Target, the response regulatory domain of the Escherichia coli transcriptional regulator OmpR: KILVVDDDMRLRALLERYLTEQGFQVRSVANAEQMDRLLTRESFHLMVLDLMLPGEDGLSICRRLRSQSNPMPIIMVTAKGEEVDRIVGLEIGADDYIPKPFNPRELLARIRAVL

Starting design, a 64-residue minibinder: MSPRERRRRERLVEAFDGIWDDIIAAGVTDEAERIRAALARVAEYLPEEQSEAVLREALRRRRQ

Co-folded model of the target and the binder:
Amino acid sequence: KILVVDDDMRLRALLERYLTEQGFQVRSVANAEQMDRLLTRESFHLMVLDLMLPGEDGLSICRRLRSQSNPMPIIMVTAKGEEVDRIVGLEIGADDYIPKPFNPRELLARIRAVL
Amino acid sequence: MSPRERRRRERLVEAFDGIWDDIIAAGVTDEAERIRAALARVAEYLPEEQSEAVLREALRRRRQ
Repeated sequence: KILVVDDDMRLRALLERYLTEQGFQVRSVANAEQMDRLLTRESFHLMVLDLMLPGEDGLSICRRLRSQSNPMPIIMVTAKGEEVDRIVGLEIGADDYIPKPFNPRELLARIRAVL
Repeated sequence: MSPRERRRRERLVEAFDGIWDDIIAAGVTDEAERIRAALARVAEYLPEEQSEAVLREALRRRRQ
């Protein structure tokens, strides 16, 4: 079961369709508030987390989840050329990163490697 | 070290490798200067000893 957190509606729809076709149960939300609400009701095996979110950004979300001892695997979606964000995210507990733009097949490979 | 921690370490080494490439692209040619620049970019976020260890590993892999 995969949770996608990204404010880009087209990307959410693409990933929901693609990963569902690959056999995953997929949910997607646009921001931290929606994410928090969903996590009170469901659990997930992995999160795909965009770092460039409006409101609470992805690094803040990742830090908060790890401070709550949540071990759910997190793959960060990063902007091209943001190498420091990748380092910081990995240090606070994220499991992998993938830069935008990315091929959905590359994301799938990273998901399988983490799981 | 757990498999999960090992995988995360590998991704961290790759991220440092990317910083090294950015520094080369910026025109820095002196290796000591490159090392200082790479460490300076992450100094606010990581302990220096951890950053040095990861950077040394990334550089070691480039020589192979």

The site centres on a target helix bearing hydrophobic Val84, Ile87, Val88 and Leu90 between acidic Glu83 and Glu91. Beside it lie the target's Asp95, Asp96 and Tyr97, and a further helix carrying Arg110, Ala113 and Val114. All structures and binding outcomes here are computed predictions, not measurements. The starting design cannot be placed reliably on the target.

G18V+I19N+Y45M is a poorer predicted binder than the starting design. These changes in the binder's first helix and a loop leave its placement uncertain, so no contacts explain the result.

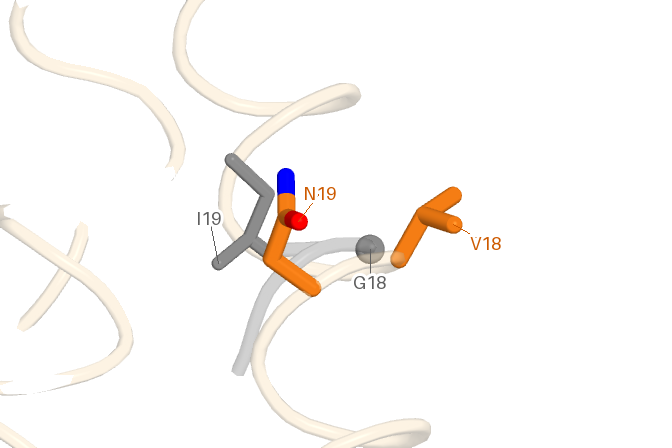
I19N and G18V with the old binder overlaid on the new pose, old side chains gray and new ones orange; target residues, blue in close-ups, are too distant to appear. Each close-up shows one of several predicted models, with close polar atoms joined by dashes; only those that persist from model to model count as bonds in the text.

D22K+Q50K+E52R outperforms the start in silico and becomes the best design so far. The binder now has a defined pose. Its Lys22, in the first helix, forms a salt bridge with target Glu83 and hydrogen-bonds to the backbone of target Gly81. In its third helix, Lys50 pairs with target Glu91, while Arg52 makes no lasting contact. The lysines probably help by complementing the acids at both ends of the hydrophobic patch.

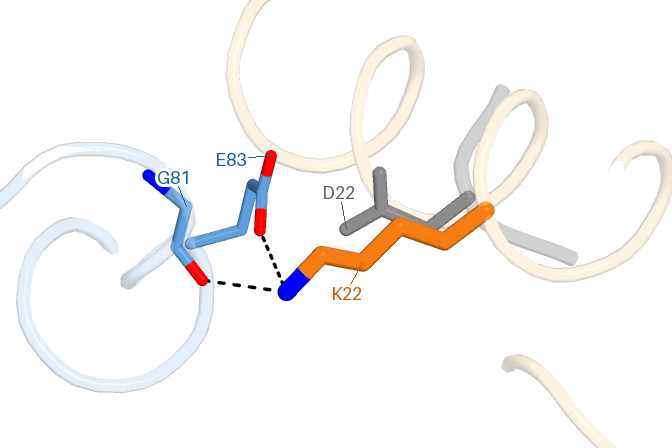
D22K with target Gly81 and Glu83.

With R9L+A15P+I19L, predicted binding is far weaker than for the best design so far. Binder Ala15 and Ile19 previously rested against target Ile87 and Glu83, respectively, with Arg9 off the interface; now the pose is lost. Proline may disrupt the binder's first helix.

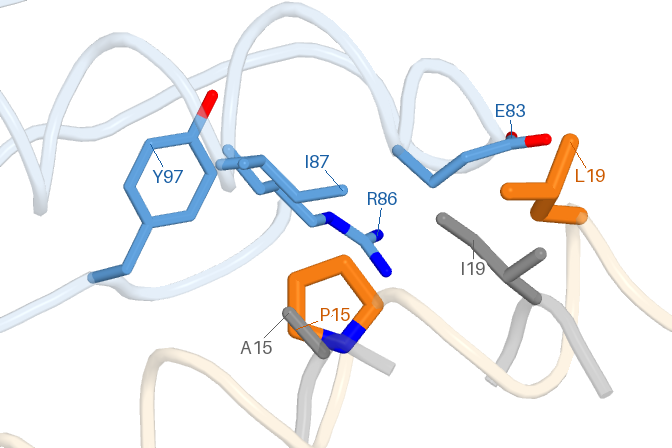
A15P and I19L with target Glu83, Arg86, Ile87 and Tyr97.

A15Y+G18K+I19N underperforms badly in silico and has no dependable placement. Tyrosine may be too large for binder Ala15's place against target Ile87, though the other changes also alter the surface facing target Glu83.

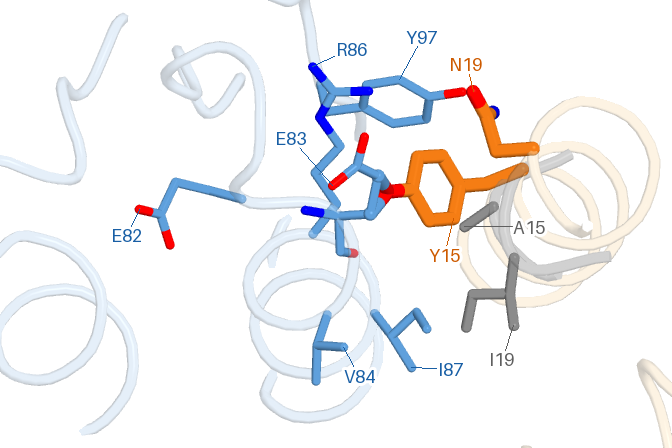
A15Y and I19N with target residues including Glu83, Ile87 and Tyr97.

R11T+L12M+K22N is a far poorer predicted binder, with no settled pose. Binder Arg11 had lain along target Leu90, Asp96 and Tyr97, and binder Leu12 against target Ile87 and Leu90. Threonine lacks arginine's reach, and asparagine cannot keep the salt bridge to target Glu83; either loss could matter.

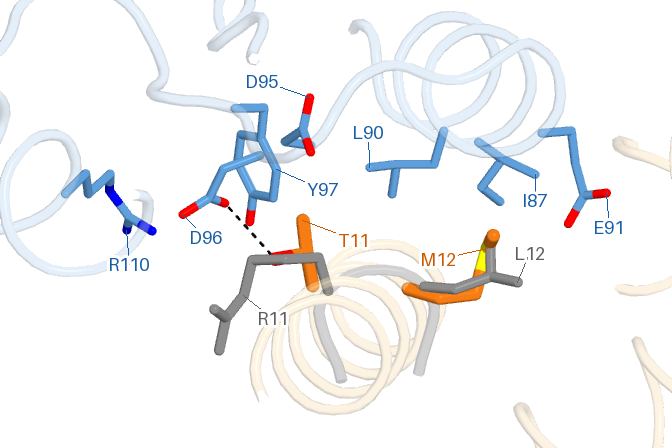
R11T and L12M with target residues including Ile87, Leu90, Asp96 and Tyr97.

For V42F+K50E+A58F, predicted binding is weaker and the pose becomes uncertain. Glutamate replaces the lysine paired with target Glu91, plausibly turning attraction into repulsion. The phenylalanines replace binder Val42, which touched target Ile87 from the second helix, and noncontacting Ala58.

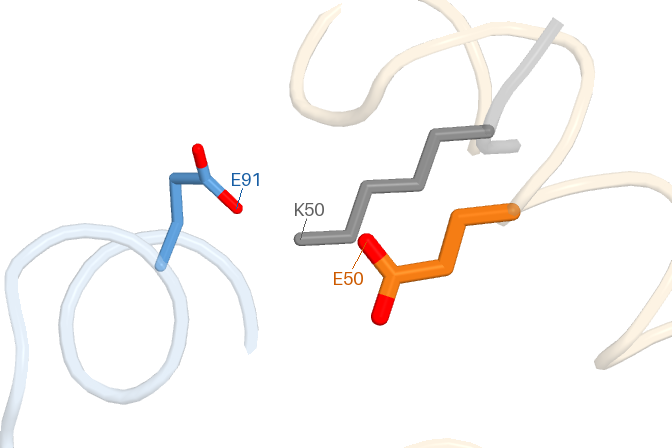
K50E with target Glu91.

I19G+V42F+K50E gives far weaker predicted binding, again without a reliable pose. Besides repeating two of the preceding changes, it removes binder Ile19's side chain from against target Glu83, and glycine may loosen the helix.

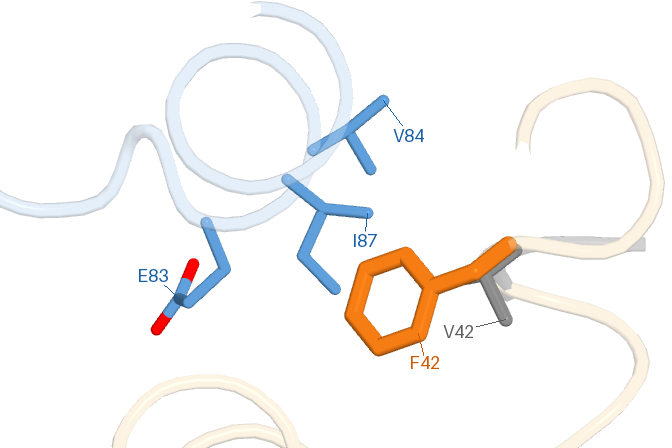
V42F with target Glu83, Val84 and Ile87.

R7W+F16L+V42Y performs about the same in silico and is not kept. Binder Trp7 trades arginine's hydrogen bond to the target Ala113 backbone for one to Asp96, and binder Leu16 still meets target Ile87. Binder Tyr42 leaves Ile87 for target Leu59, Val84, Asp85 and Val88, hydrogen-bonding to Asp85, so a large ring can fit here. Lost packing by binder Arg11 and Lys22 may offset these gains.

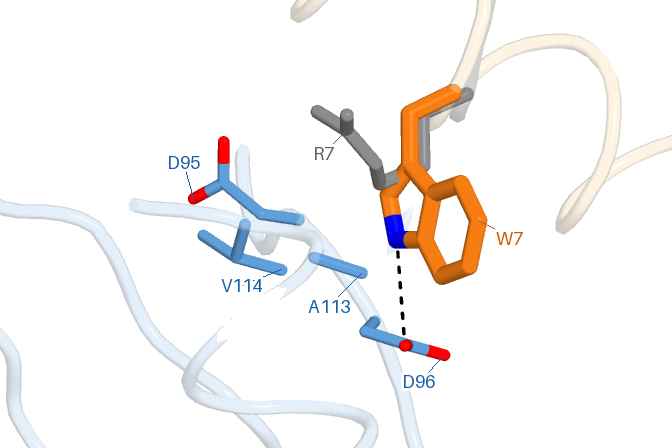
R7W with target Asp95, Asp96, Ala113 and Val114.

G18V+L46F is a poorer predicted binder. Binder Val18 presses on target Glu83, which glycine only grazed, while Phe46 in the binder's loop keeps leucine's contacts with target Ile87 and Glu91. Binder Lys22 loses its hydrogen bond to target Gly81, suggesting that the added bulk shifts the first helix.

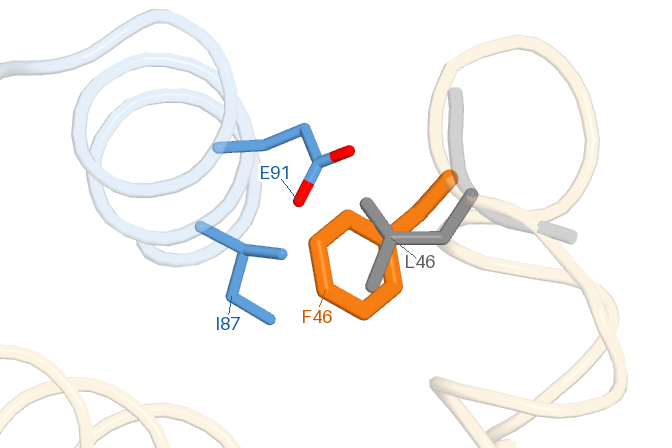
L46F with target Ile87 and Glu91.

K22D+K50R+V54A underperforms by a wide margin in silico and cannot be placed with confidence. Arginine preserves the charge at binder position 50, and binder Val54 had no stable contact, so the likeliest cause is aspartate facing the target's acidic Glu83.

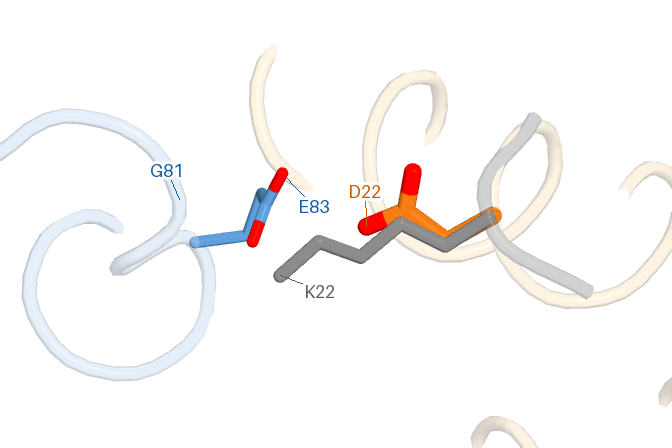
K22D with target Gly81 and Glu83.

With A15Y+K22T+K50F, predicted binding is much weaker and no clear pose emerges. The variant removes the lysines paired with target Glu83 and Glu91, and may also crowd target Ile87 with tyrosine.

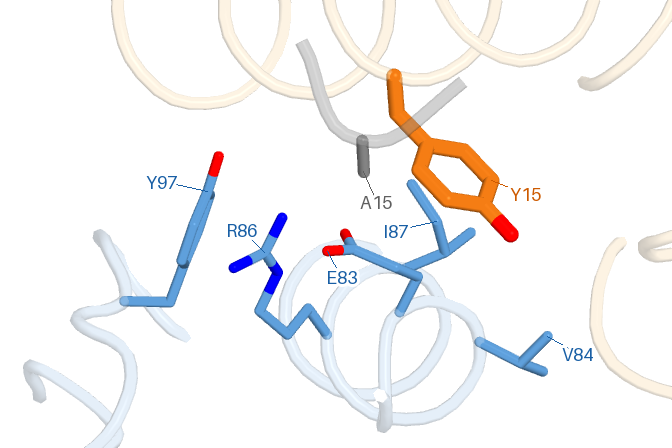
A15Y with target residues including Glu83, Ile87 and Tyr97.

D17S+E44P+S51A is a far better predicted binder and is carried forward. None of these positions holds a target contact before or after. Elsewhere, the backbone of binder Ala15 gains a hydrogen bond to target Tyr97, and binder Val42 leaves target Ile87. The benefit may be indirect: proline could stiffen the loop, alanine could stabilize the third helix, and shedding two acids could suit this acidic site.

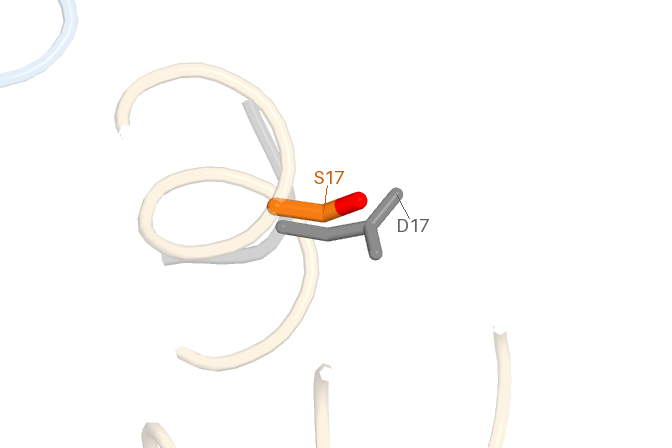
D17S, with no target residue near enough to draw.

G18L+I24V+A53E greatly underperforms this new best design in silico. Binder Leu18 leans on target Glu83, which glycine hardly reached, while the other two positions stay off the interface. Target Tyr97 loses its hydrogen bonds to the backbones of binder Arg11 and Ala15 and gains one to binder Glu14. Bulk at position 18 may again be displacing the helix.

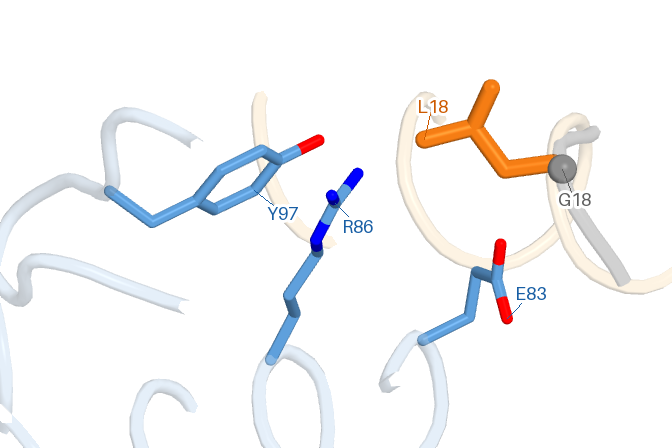
G18L with target Glu83, Arg86 and Tyr97.

For W20L+A38V, predicted binding is slightly stronger, and both changes are kept. These positions in the binder's first and second helices do not engage the target before or after, and binder Leu46 loses its contact with target Ile87. The contacts do not explain the small gain.

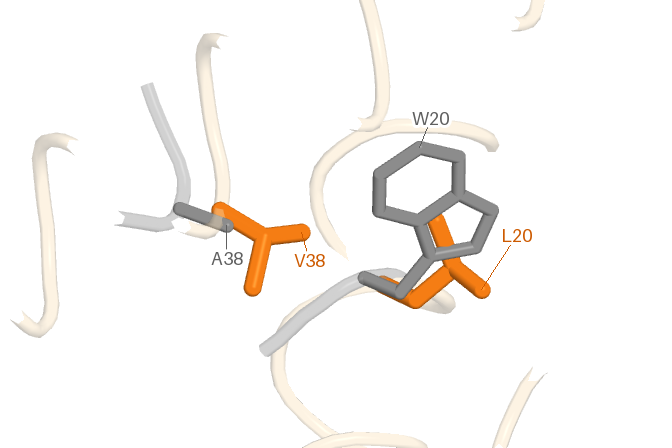
W20L and A38V, with no target residue within drawing range.

R4L+R8Y+Y45V is a much poorer predicted binder. Leucine gives up binder Arg4's salt bridge to target Asp95 and hydrogen bond to the target Pro71 backbone. Binder Tyr8 stays on target Leu90 but exchanges Ala94 and Asp95 for Glu91, while binder Val45 still touches target Val84 and Val88. Hydrogen bonding to target Tyr97 also diminishes, so lost polar anchoring is a plausible cause.

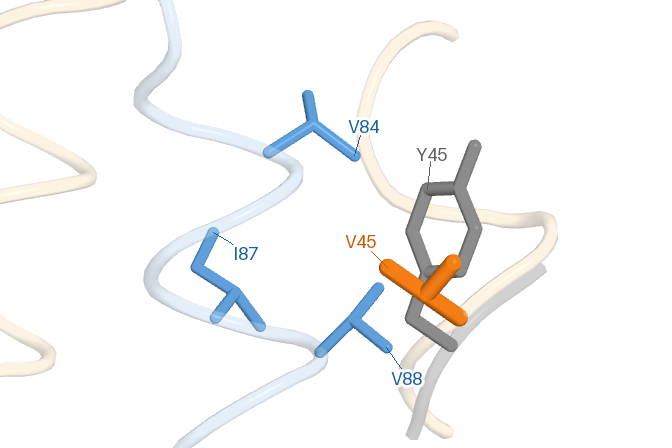
Y45V with target Val84, Ile87 and Val88.

I19V+L39I+R52E outperforms the best design so far in silico and replaces it. The smaller binder Val19 still meets target Glu83, and positions 39 and 52 remain outside the interface. Binder Ala15 now nestles against target Tyr97, although binder Arg8 and Lys22 lose some packing. Valine may let the helix settle differently, but its effect is not isolated.

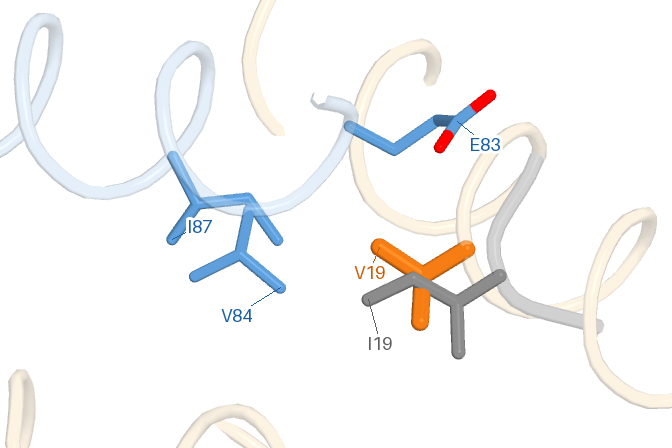
I19V with target Glu83, Val84 and Ile87.

With R4G+R11D, predicted binding is far weaker and the pose is lost. Binder Arg4 and Arg11 had formed salt bridges with target Asp95 and Asp96, respectively, and Arg11 also hydrogen-bonded with target Tyr97. The changes remove like-charge approaches to target Arg66 and Arg110, but losing both bridges and placing an acid near Asp96 probably costs more.

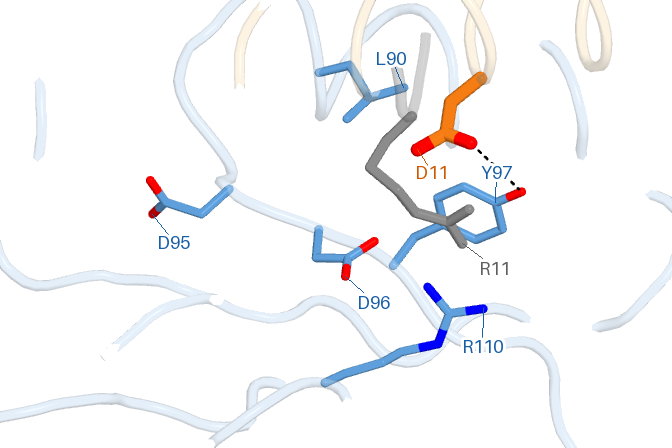
R11D with target Leu90, Asp95, Asp96, Tyr97 and Arg110.

A15D+F16V+K22Y underperforms severely in silico, with no trustworthy placement. Aspartate puts a charge where binder Ala15 lay against target Ile87 and Tyr97, valine shortens binder Phe16's reach toward Ile87, and tyrosine cannot form a salt bridge with target Glu83. Each could contribute.

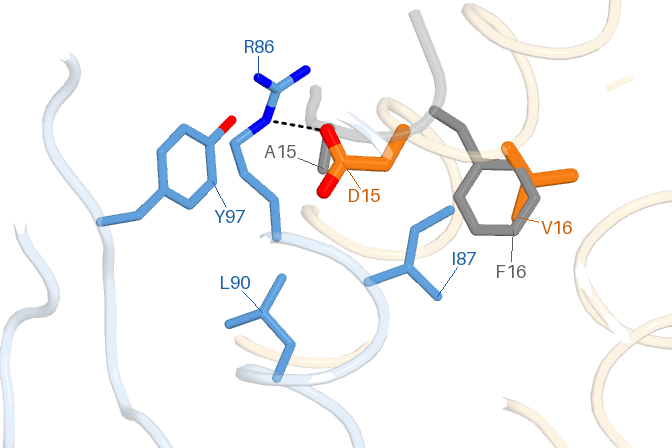
A15D and F16V with target Arg86, Ile87, Leu90 and Tyr97.

The best design overall is D17S+I19V+W20L+D22K+A38V+L39I+E44P+Q50K+S51A, with position 52 back at its original glutamate. It is a far better predicted binder than the start, and its interface is modelled with confidence.

Final sequence: MSPRERRRRERLVEAFSGVLDKIIAAGVTDEAERIRAVIARVAPYLPEEKAEAVLREALRRRRQ

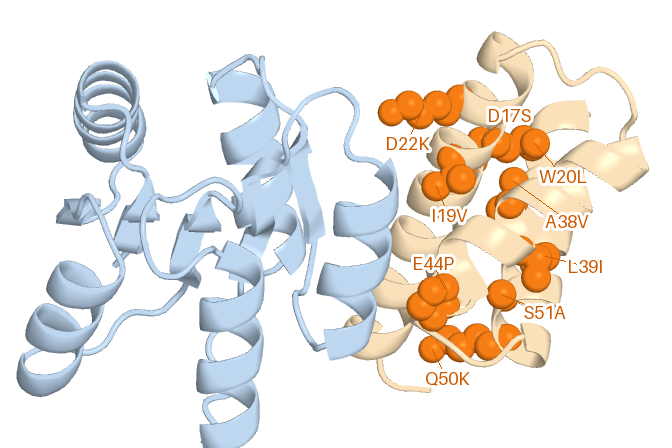
The final complex, with the target pale blue, the binder pale orange and side chains that differ from the start as orange spheres.

The predictions favor a binder that covers the target's hydrophobic patch and meets the surrounding acids with positive charges. Binder Arg4, Arg11, Lys22 and Lys50 pair with target Asp95, Asp96, Glu83 and Glu91, respectively. Between them, the binder's nonpolar Leu12, Ala15 and Phe16 cover target Ile87, its Arg8 rests on target Leu90, and its Tyr45 lies against target Val84 and Val88. Small residues appear to suit binder positions 15 and 18, where alanine and glycine may let the helix backbone hydrogen-bond to target Tyr97, and a compact hydrophobic residue suits position 19. Away from the interface, binder Ser17, Pro44 and Ala51 are favored as a group.

The predictions disfavor removing the four paired basic residues or replacing them with acids, putting bulk, charge or proline at binder position 15, and enlarging position 18. Because every variant combines changes, these preferences are inferred from groups of changes and are not established residue by residue.